# Fitting a helical minibinder to a receiver protein

The site on this Sphingobacterium response regulator receiver protein poses a mixed chemical problem. Methionine, isoleucine, leucine and valine form an oily patch, bordered by acidic side chains and loops with exposed backbone. A binder has to cover the patch without stranding those polar groups away from water.

The target sequence: MKKIFLADDNDGILDMLRIVLEGEGFEVIVPEYPEDILNWPGELPNLIVLDVWMSGADGRNICKQLKSTQQTKGIPILLMSANNDIEQMAKEAGADECIAKPFEISDFLEKCAMLLA

The starting design, an 84-residue minibinder: SEKERRILRRFYKVLKKLKNIDPEQVEEQVEIEAKKRRARKEGRYEEERKYEREIRRLEKKQGGNKEFYRQIVKFIGSLVRKLQ

Computed backbone of the complex, before any changes:
Amino acid sequence: MKKIFLADDNDGILDMLRIVLEGEGFEVIVPEYPEDILNWPGELPNLIVLDVWMSGADGRNICKQLKSTQQTKGIPILLMSANNDIEQMAKEAGADECIAKPFEISDFLEKCAMLLA
Amino acid sequence: SEKERRILRRFYKVLKKLKNIDPEQVEEQVEIEAKKRRARKEGRYEEERKYEREIRRLEKKQGGNKEFYRQIVKFIGSLVRKLQ
């Protein structure tokens, strides 16, 4: 089954997205800290979903580091942000896709499916 | 479908735990957004503008929580539309 690493500061959004993704048959990994993906001890995820603005962490910087690391550069990354300039931010960070908050569940799932294809 | 109903029930459990978000206000806005969408599709643009003003009033009640509130409304609305 496909594994999705999901990081977002907002517990409500996190819980709702977890519920949606699990309902689609995905295994969802929610780390204690977003940067845990940089030195992940277990099996790497098939998709990484990161909020840009997190307390104590910047999803753009995590994305840049993942894309510059041989072991993780091939893993697709979806960035989420309420910032109006998410497309430029995602391009500069090297993310494979982005989605602007607020987003529809169908748009989110469509992007996840595309990245996992 | 049964899956979407199960997810919506779980969403409401999450919603009830959230501080500073009134579940009844979320439901009200989801209904108004559906009315706005129908009015637009049927060419009733005066009604559409009325519903848009109501939506803005509801969002102002959230103060500094507007972005989060909008996302929650969008999530609930997405599932409600799938169940229609």

Binder helix 1 lies along the target helix carrying Met16 and Ile19, while binder helix 4 spans the target's Ile13 and its stretch from Pro102 to Ile105. All structures and outcomes here are computed, not measured, with each mutation judged by a model's assessment of the predicted interface. Every trial mutates the baseline, meaning the best binder so far.

## Helix 4 and the hydrophobic patch

Trial 1 makes Leu79Asn, replacing a leucine that rests against target Ile105. The variant underperforms the baseline badly in silico and has no reliable pose. Asparagine is close to leucine in size, so its polarity is the likely problem.

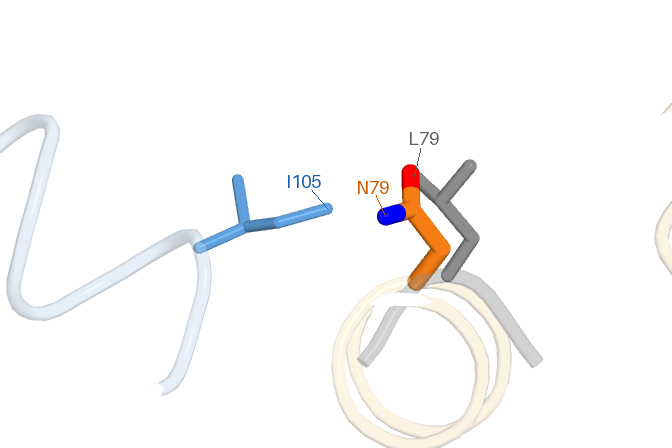
Leu79Asn overlaid on the baseline pose near target Ile105, with the old side chain gray, the new one orange and the target blue. Throughout, dashed lines are the polar contacts of just the one model drawn; some don't hold up in repeat predictions, and the text doesn't count them.

Trial 2, Phe75Val, changes a residue that touches target Ile13, Met16, Leu17, Phe103 and Ile105. It too underperforms by a wide margin, and cannot be placed with confidence. Valine may be too short for this pocket, and its branching next to the backbone suits a helix poorly.

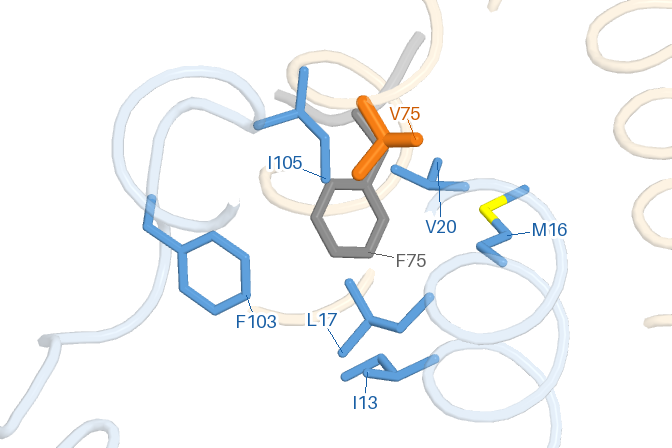
Phe75Val among target Ile13, Met16, Leu17, Val20, Phe103 and Ile105.

In trial 3, Glu67Gly removes a side chain that leans on target Ala82. The design heavily underperforms, leaving its pose uncertain. That small contact hardly explains the loss; glycine's flexibility may instead loosen helix 4.

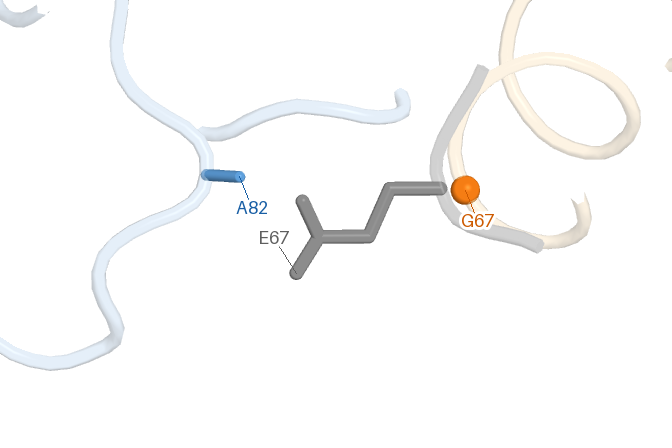
Glu67Gly overlaid on the baseline pose beside target Ala82.

Trial 4 tries Phe75Leu, replacing the same ring in the middle of the patch. This variant outperforms the baseline in silico, and Leu75 is carried forward. It contacts just Met16 and Leu17 on the target, so broader contact is not the explanation. Leucine plausibly reaches farther than valine while fitting more easily than a rigid ring.

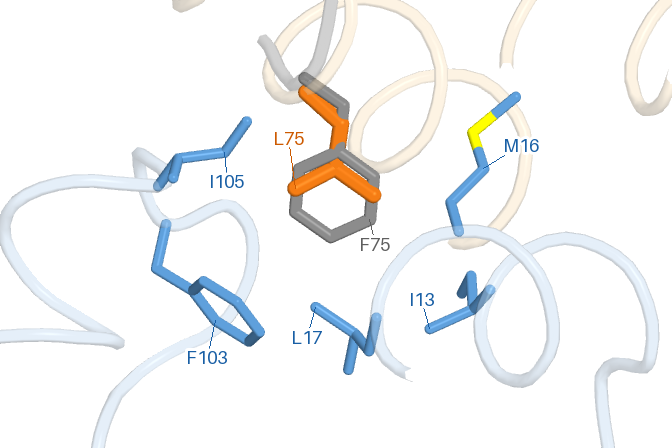
Phe75Leu among target Ile13, Met16, Leu17, Phe103 and Ile105.

Trial 5 combines Arg37Met, Phe68Glu and Val73Ala. Of the old residues, only Phe68 steadily touches the target, at Asn10, Gly12 and Ile13. The trio outperforms the baseline, and all three mutations are kept. Glu68 stays against target Asn10 and Ile13 and adds a hydrogen bond to the Gly12 backbone. Nearby, binder Glu67 gains a salt bridge to target Lys101, though it also approaches the like-charged Asp51. A polar residue may suit this rim, but no single mutation can take the credit.

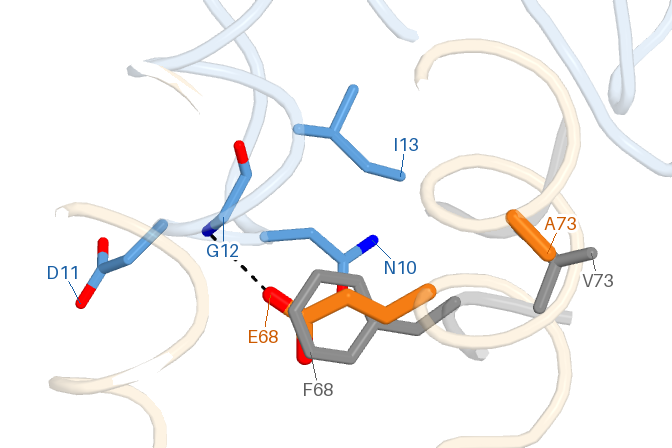
Phe68Glu and Val73Ala, with target Asn10, Asp11, Gly12 and Ile13.

## Helix 1 and the contacts at the target's loops

Trial 6 brings Phe11His, Leu18Ile and Ile76Ser. Phe11 covers target Met16, Ile19, Val20 and Ile105, Leu18 meets target Gly12, and Ile76 grazes target Met16. The result severely underperforms, with no dependable pose. Putting two polar side chains by the oily patch is a likely cause.

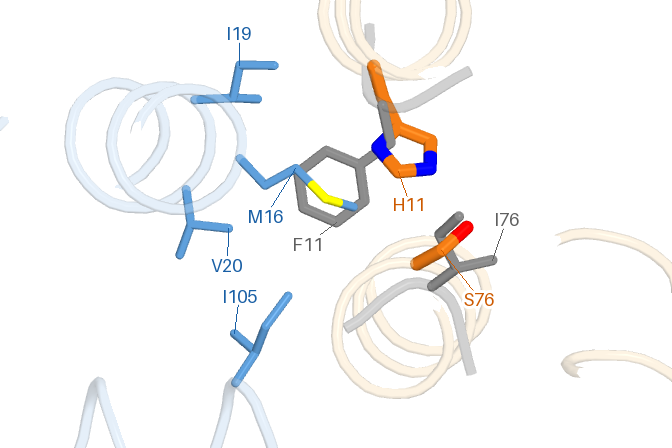
Phe11His and Ile76Ser near target Met16, Ile19, Val20 and Ile105.

Trial 7 makes Arg10His, Val14Ala and Gln71Glu. Arg10 lies on target Ile19 and forms a salt bridge with Glu22, while Val14 touches target Asp15 and Met16. Gln71 nestles against target Ile13, Pro102 and Phe103, hydrogen bonding to the Phe103 backbone. In silico, the combination underperforms by far, and its placement is uncertain. Lost packing, a lost charge pair or a partly buried acid could each contribute.

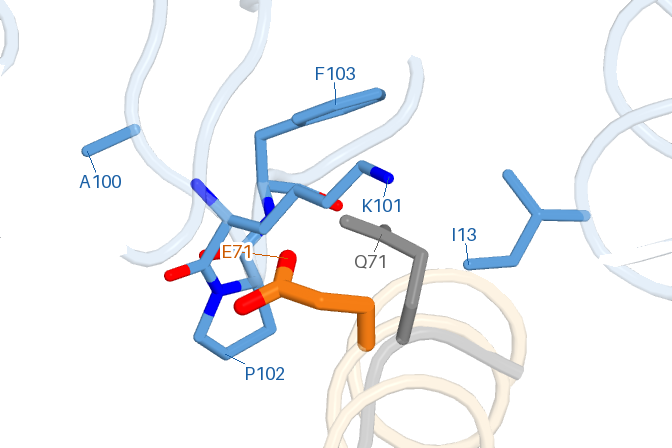
Gln71Glu overlaid on the baseline pose near target Ile13, Pro102 and Phe103.

Trial 8 joins Ile7Glu and Arg10Met, both at positions touching target Ile19, with Glu67Asp, at the contact with target Ala82 and Lys101. It roughly matches the baseline and is not kept. Glu7 and Met10 still reach target Ile19, but the bridge to Glu22 disappears, and Asp67 makes no steady contact. Both salt bridges therefore look dispensable, though removing binder Arg10 from beside target Arg18 may compensate by easing repulsion.

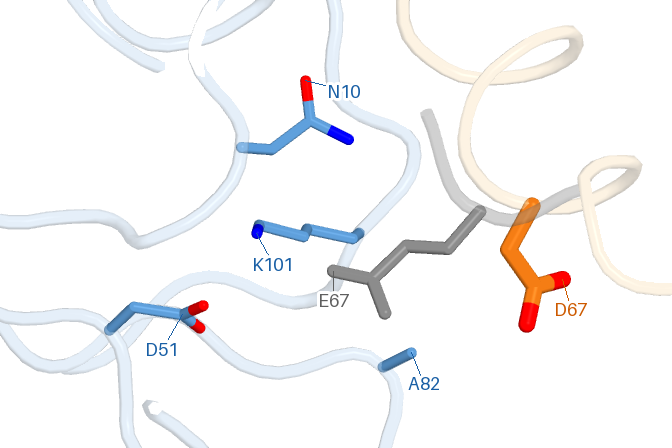
Glu67Asp with target Asn10, Asp51, Ala82 and Lys101.

Trial 9 introduces Arg10Tyr, Phe11Trp and Gln71Tyr, whose old residues meet the target at Glu22, the oily patch and the Phe103 backbone, respectively. The variant underperforms sharply, and no convincing complex emerges. The larger rings at 11 and 71 may crowd spaces that are already filled.

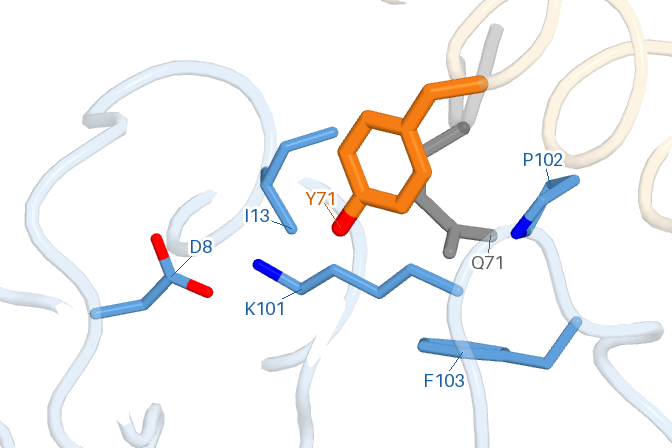
Gln71Tyr among target Asp8, Ile13, Lys101, Pro102 and Phe103.

In trial 10, Lys3Glu, Arg10Tyr and Asn65Phe replace residues making salt bridges to target Glu24 and Glu22 and a hydrogen bond to target Asn10. This design greatly underperforms and lacks a trustworthy pose. Reversing a charge beside the acidic rim could be costly, although the other two mutations cannot be excluded.

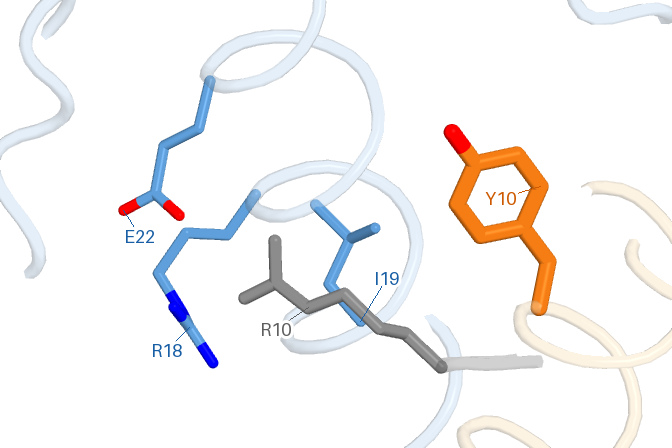
Arg10Tyr overlaid on the baseline pose near target Arg18, Ile19 and Glu22.

Trial 11 combines Phe11Ala over the patch, Glu67His beside target Lys101, and Ser78Thr, where serine hydrogen bonds to target Glu104 and the Ile105 backbone. It underperforms by a large margin in silico. Ala11 only brushes target Met16 and Ile19, and His67 has no stable partner. Thr78 keeps the bond to target Glu104 but loses the one to the backbone. Losing the phenylalanine's broad coverage is a plausible cause, though it is not tested alone.

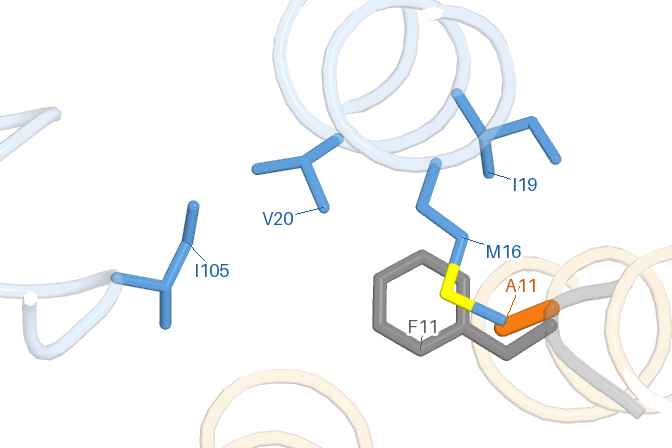
Phe11Ala facing target Met16, Ile19, Val20 and Ile105.

Trial 12 makes Val14Tyr, Glu68Thr and Gln71Leu. Valine sits on target Asp15 and Met16, and the other two residues hydrogen bond to the target backbone. The set underperforms steeply, with no secure placement. Tyrosine may be too bulky, and leucine's side chain cannot reproduce glutamine's hydrogen bond.

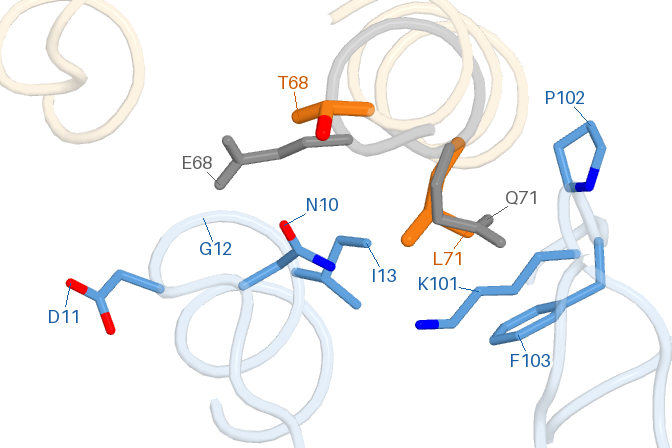
Gln71Leu and Glu68Thr overlaid on the baseline pose near target Asn10, Gly12, Ile13 and Phe103.

Trial 13 changes the partner of the target's Phe103 backbone by itself, with Gln71Lys. This one mutation is enough to underperform drastically and leave the pose unresolved. The site probably favors a neutral amide of glutamine's size, which would also fit the results with glutamate, tyrosine and leucine in combinations.

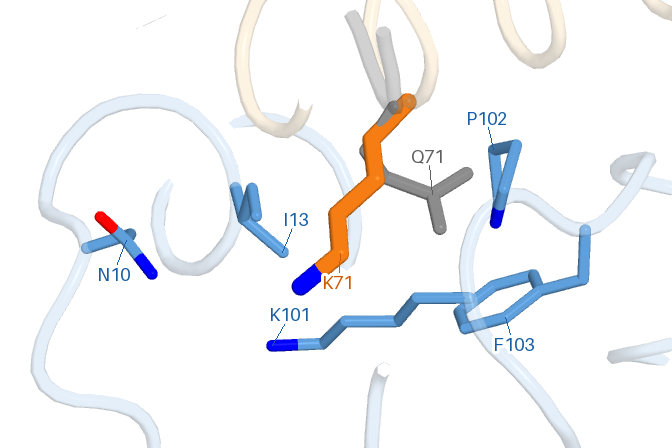
Gln71Lys overlaid on the baseline pose near target Ile13, Lys101, Pro102 and Phe103.

Trial 14 tests Leu15Val, Glu67Asp and Arg70Lys. Leu15 skims target Met16, Glu67 meets target Ala82 and Lys101, and Arg70 rests on target Pro102. The variant comes out about level in silico, so the baseline stands. Val15 and Lys70 preserve their contacts, while Asp67 retains only target Ala82. Again, the bridge to target Lys101 appears optional.

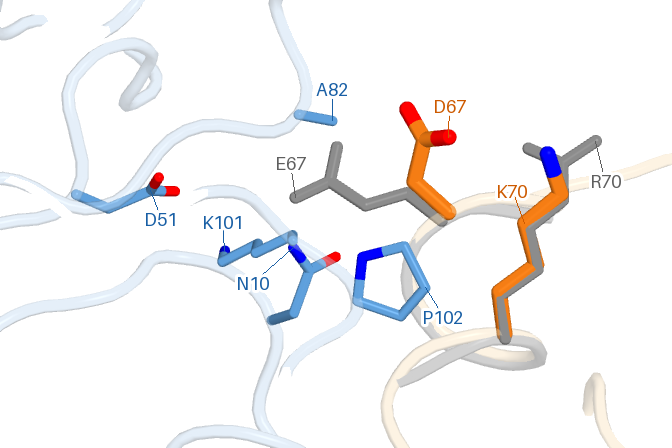
Glu67Asp and Arg70Lys with target Asp51, Ala82, Lys101 and Pro102.

Trial 15, Arg70Gln, removes the charge from the residue on target Pro102. It performs on a par with the baseline and is not adopted. Glutamine touches the same proline, suggesting that this contact relies on the carbon stem shared by arginine, lysine and glutamine.

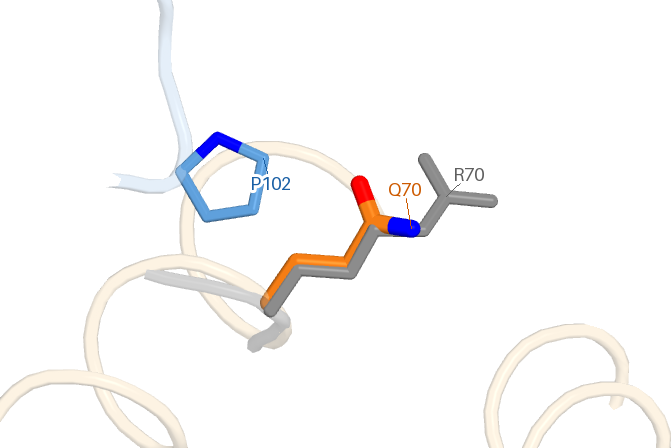
Arg70Gln beside target Pro102.

## Around the target's Met16 and along the rim

Trial 16 combines Val30Ala, Ile72Leu and Ile76Val. Val30 has no steady target contact, Ile72 touches target Gly12 and Met16, and Ile76 only just reaches that methionine. The design outperforms the baseline in silico, and all three mutations carry forward. Leu72 adds target Ile13, and both Val76 and binder Leu15 settle against target Met16. Binder Leu18 gains target Asp11, while Glu67 largely withdraws from the target. The helices may be seating more snugly, though the mutations' separate roles are unknown.

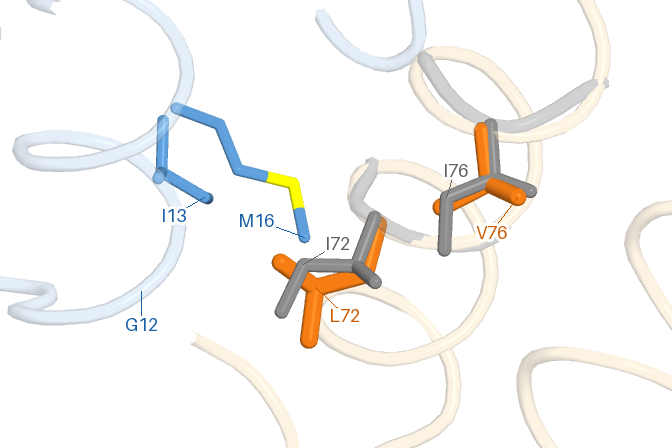
Ile72Leu and Ile76Val with target Gly12, Ile13 and Met16.

Trial 17 makes Lys3Arg, Glu67Arg and Leu79Arg. Lys3 engages target Glu24 and the Gly23 backbone, Glu67 grazes target Ala82, and Leu79 covers target Ile105. The variant strongly underperforms and cannot be reliably positioned. A charge at 79 is a reasonable suspect, given the earlier result with asparagine.

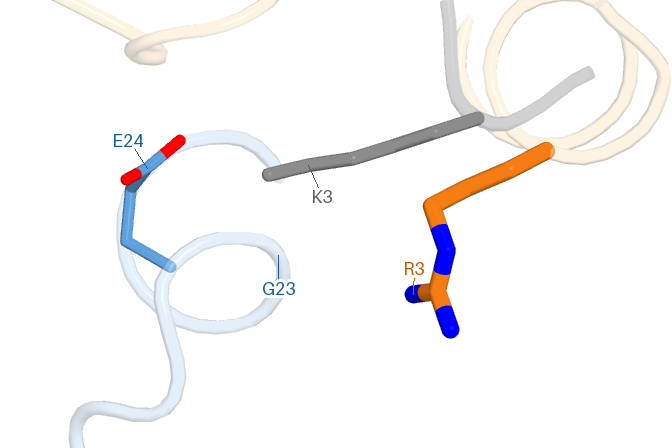
Lys3Arg overlaid on the baseline pose beside target Gly23 and Glu24.

Trial 18, Val76Pro, alters a helix 4 contact with target Met16. It underperforms dramatically in silico, with no clear pose. Proline lacks the backbone NH needed for helical hydrogen bonding, so it probably distorts the helix.

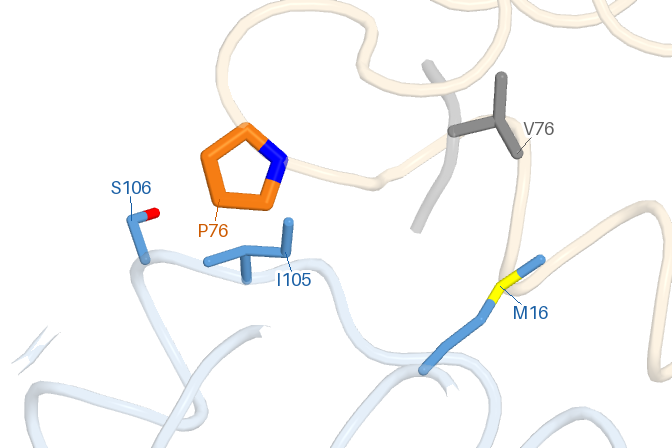
Val76Pro overlaid on the baseline pose with target Met16, Ile105 and Ser106.

Trial 19 introduces Leu18Trp, Glu68Asn and Lys74Glu. Leu18 touches target Asp11 and Gly12, Glu68 now hydrogen bonds to target Asn10, and Lys74 lies across target Pro102 and Phe103. By a wide margin the design underperforms, and its pose is in doubt. Tryptophan may crowd the rim, or Glu74 may repel target Glu104.

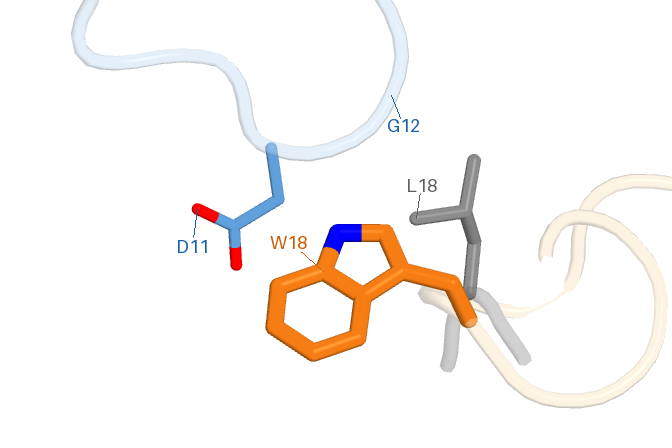
Leu18Trp overlaid on the baseline pose beside target Asp11 and Gly12.

## The whole interface

The best design overall is the one from trial 16: SEKERRILRRFYKVLKKLKNIDPEQVEEQAEIEAKKMRARKEGRYEEERKYEREIRRLEKKQGGNKEEYRQLAKLVGSLVRKLQ

It carries Val30Ala, Arg37Met, Phe68Glu, Ile72Leu, Val73Ala, Phe75Leu and Ile76Val, and far outperforms the starting design in silico. Its interface is predicted with confidence and includes a contact between binder Met37 and target Glu104.

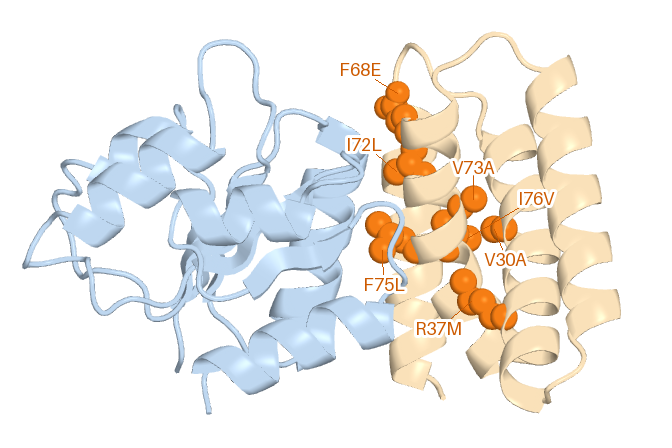
The final complex, with the target pale blue, the binder pale orange and side chains that differ from the start as orange spheres.

The predictions favor a binder with a closely fitted hydrophobic center over target Met16 and Ile105. Single mutations give the clearest evidence: position 75 does best with leucine, ahead of phenylalanine and far ahead of valine, and position 79 prefers leucine to asparagine. Combined mutations support Phe11, Val14, Leu72 and Val76 on the binder, with less certainty about each.

Around that center, they favor polar side chains that meet the target's backbone, above all Gln71 at target Phe103, and more tentatively Ser78 at target Ile105. Binder Glu68 and Lys3 appear to suit the rim. Position 70 accepts arginine, lysine or glutamine, and positions 7, 10 and 67 tolerate some change even when salt bridges are lost.

The changes to avoid, by these predictions, are polar or undersized residues in the hydrophobic center, replacements for Gln71, and glycine or proline in helix 4. Larger rings at fitted positions and new acids facing target Glu24 or Glu104 also look risky, although they appear only alongside other mutations.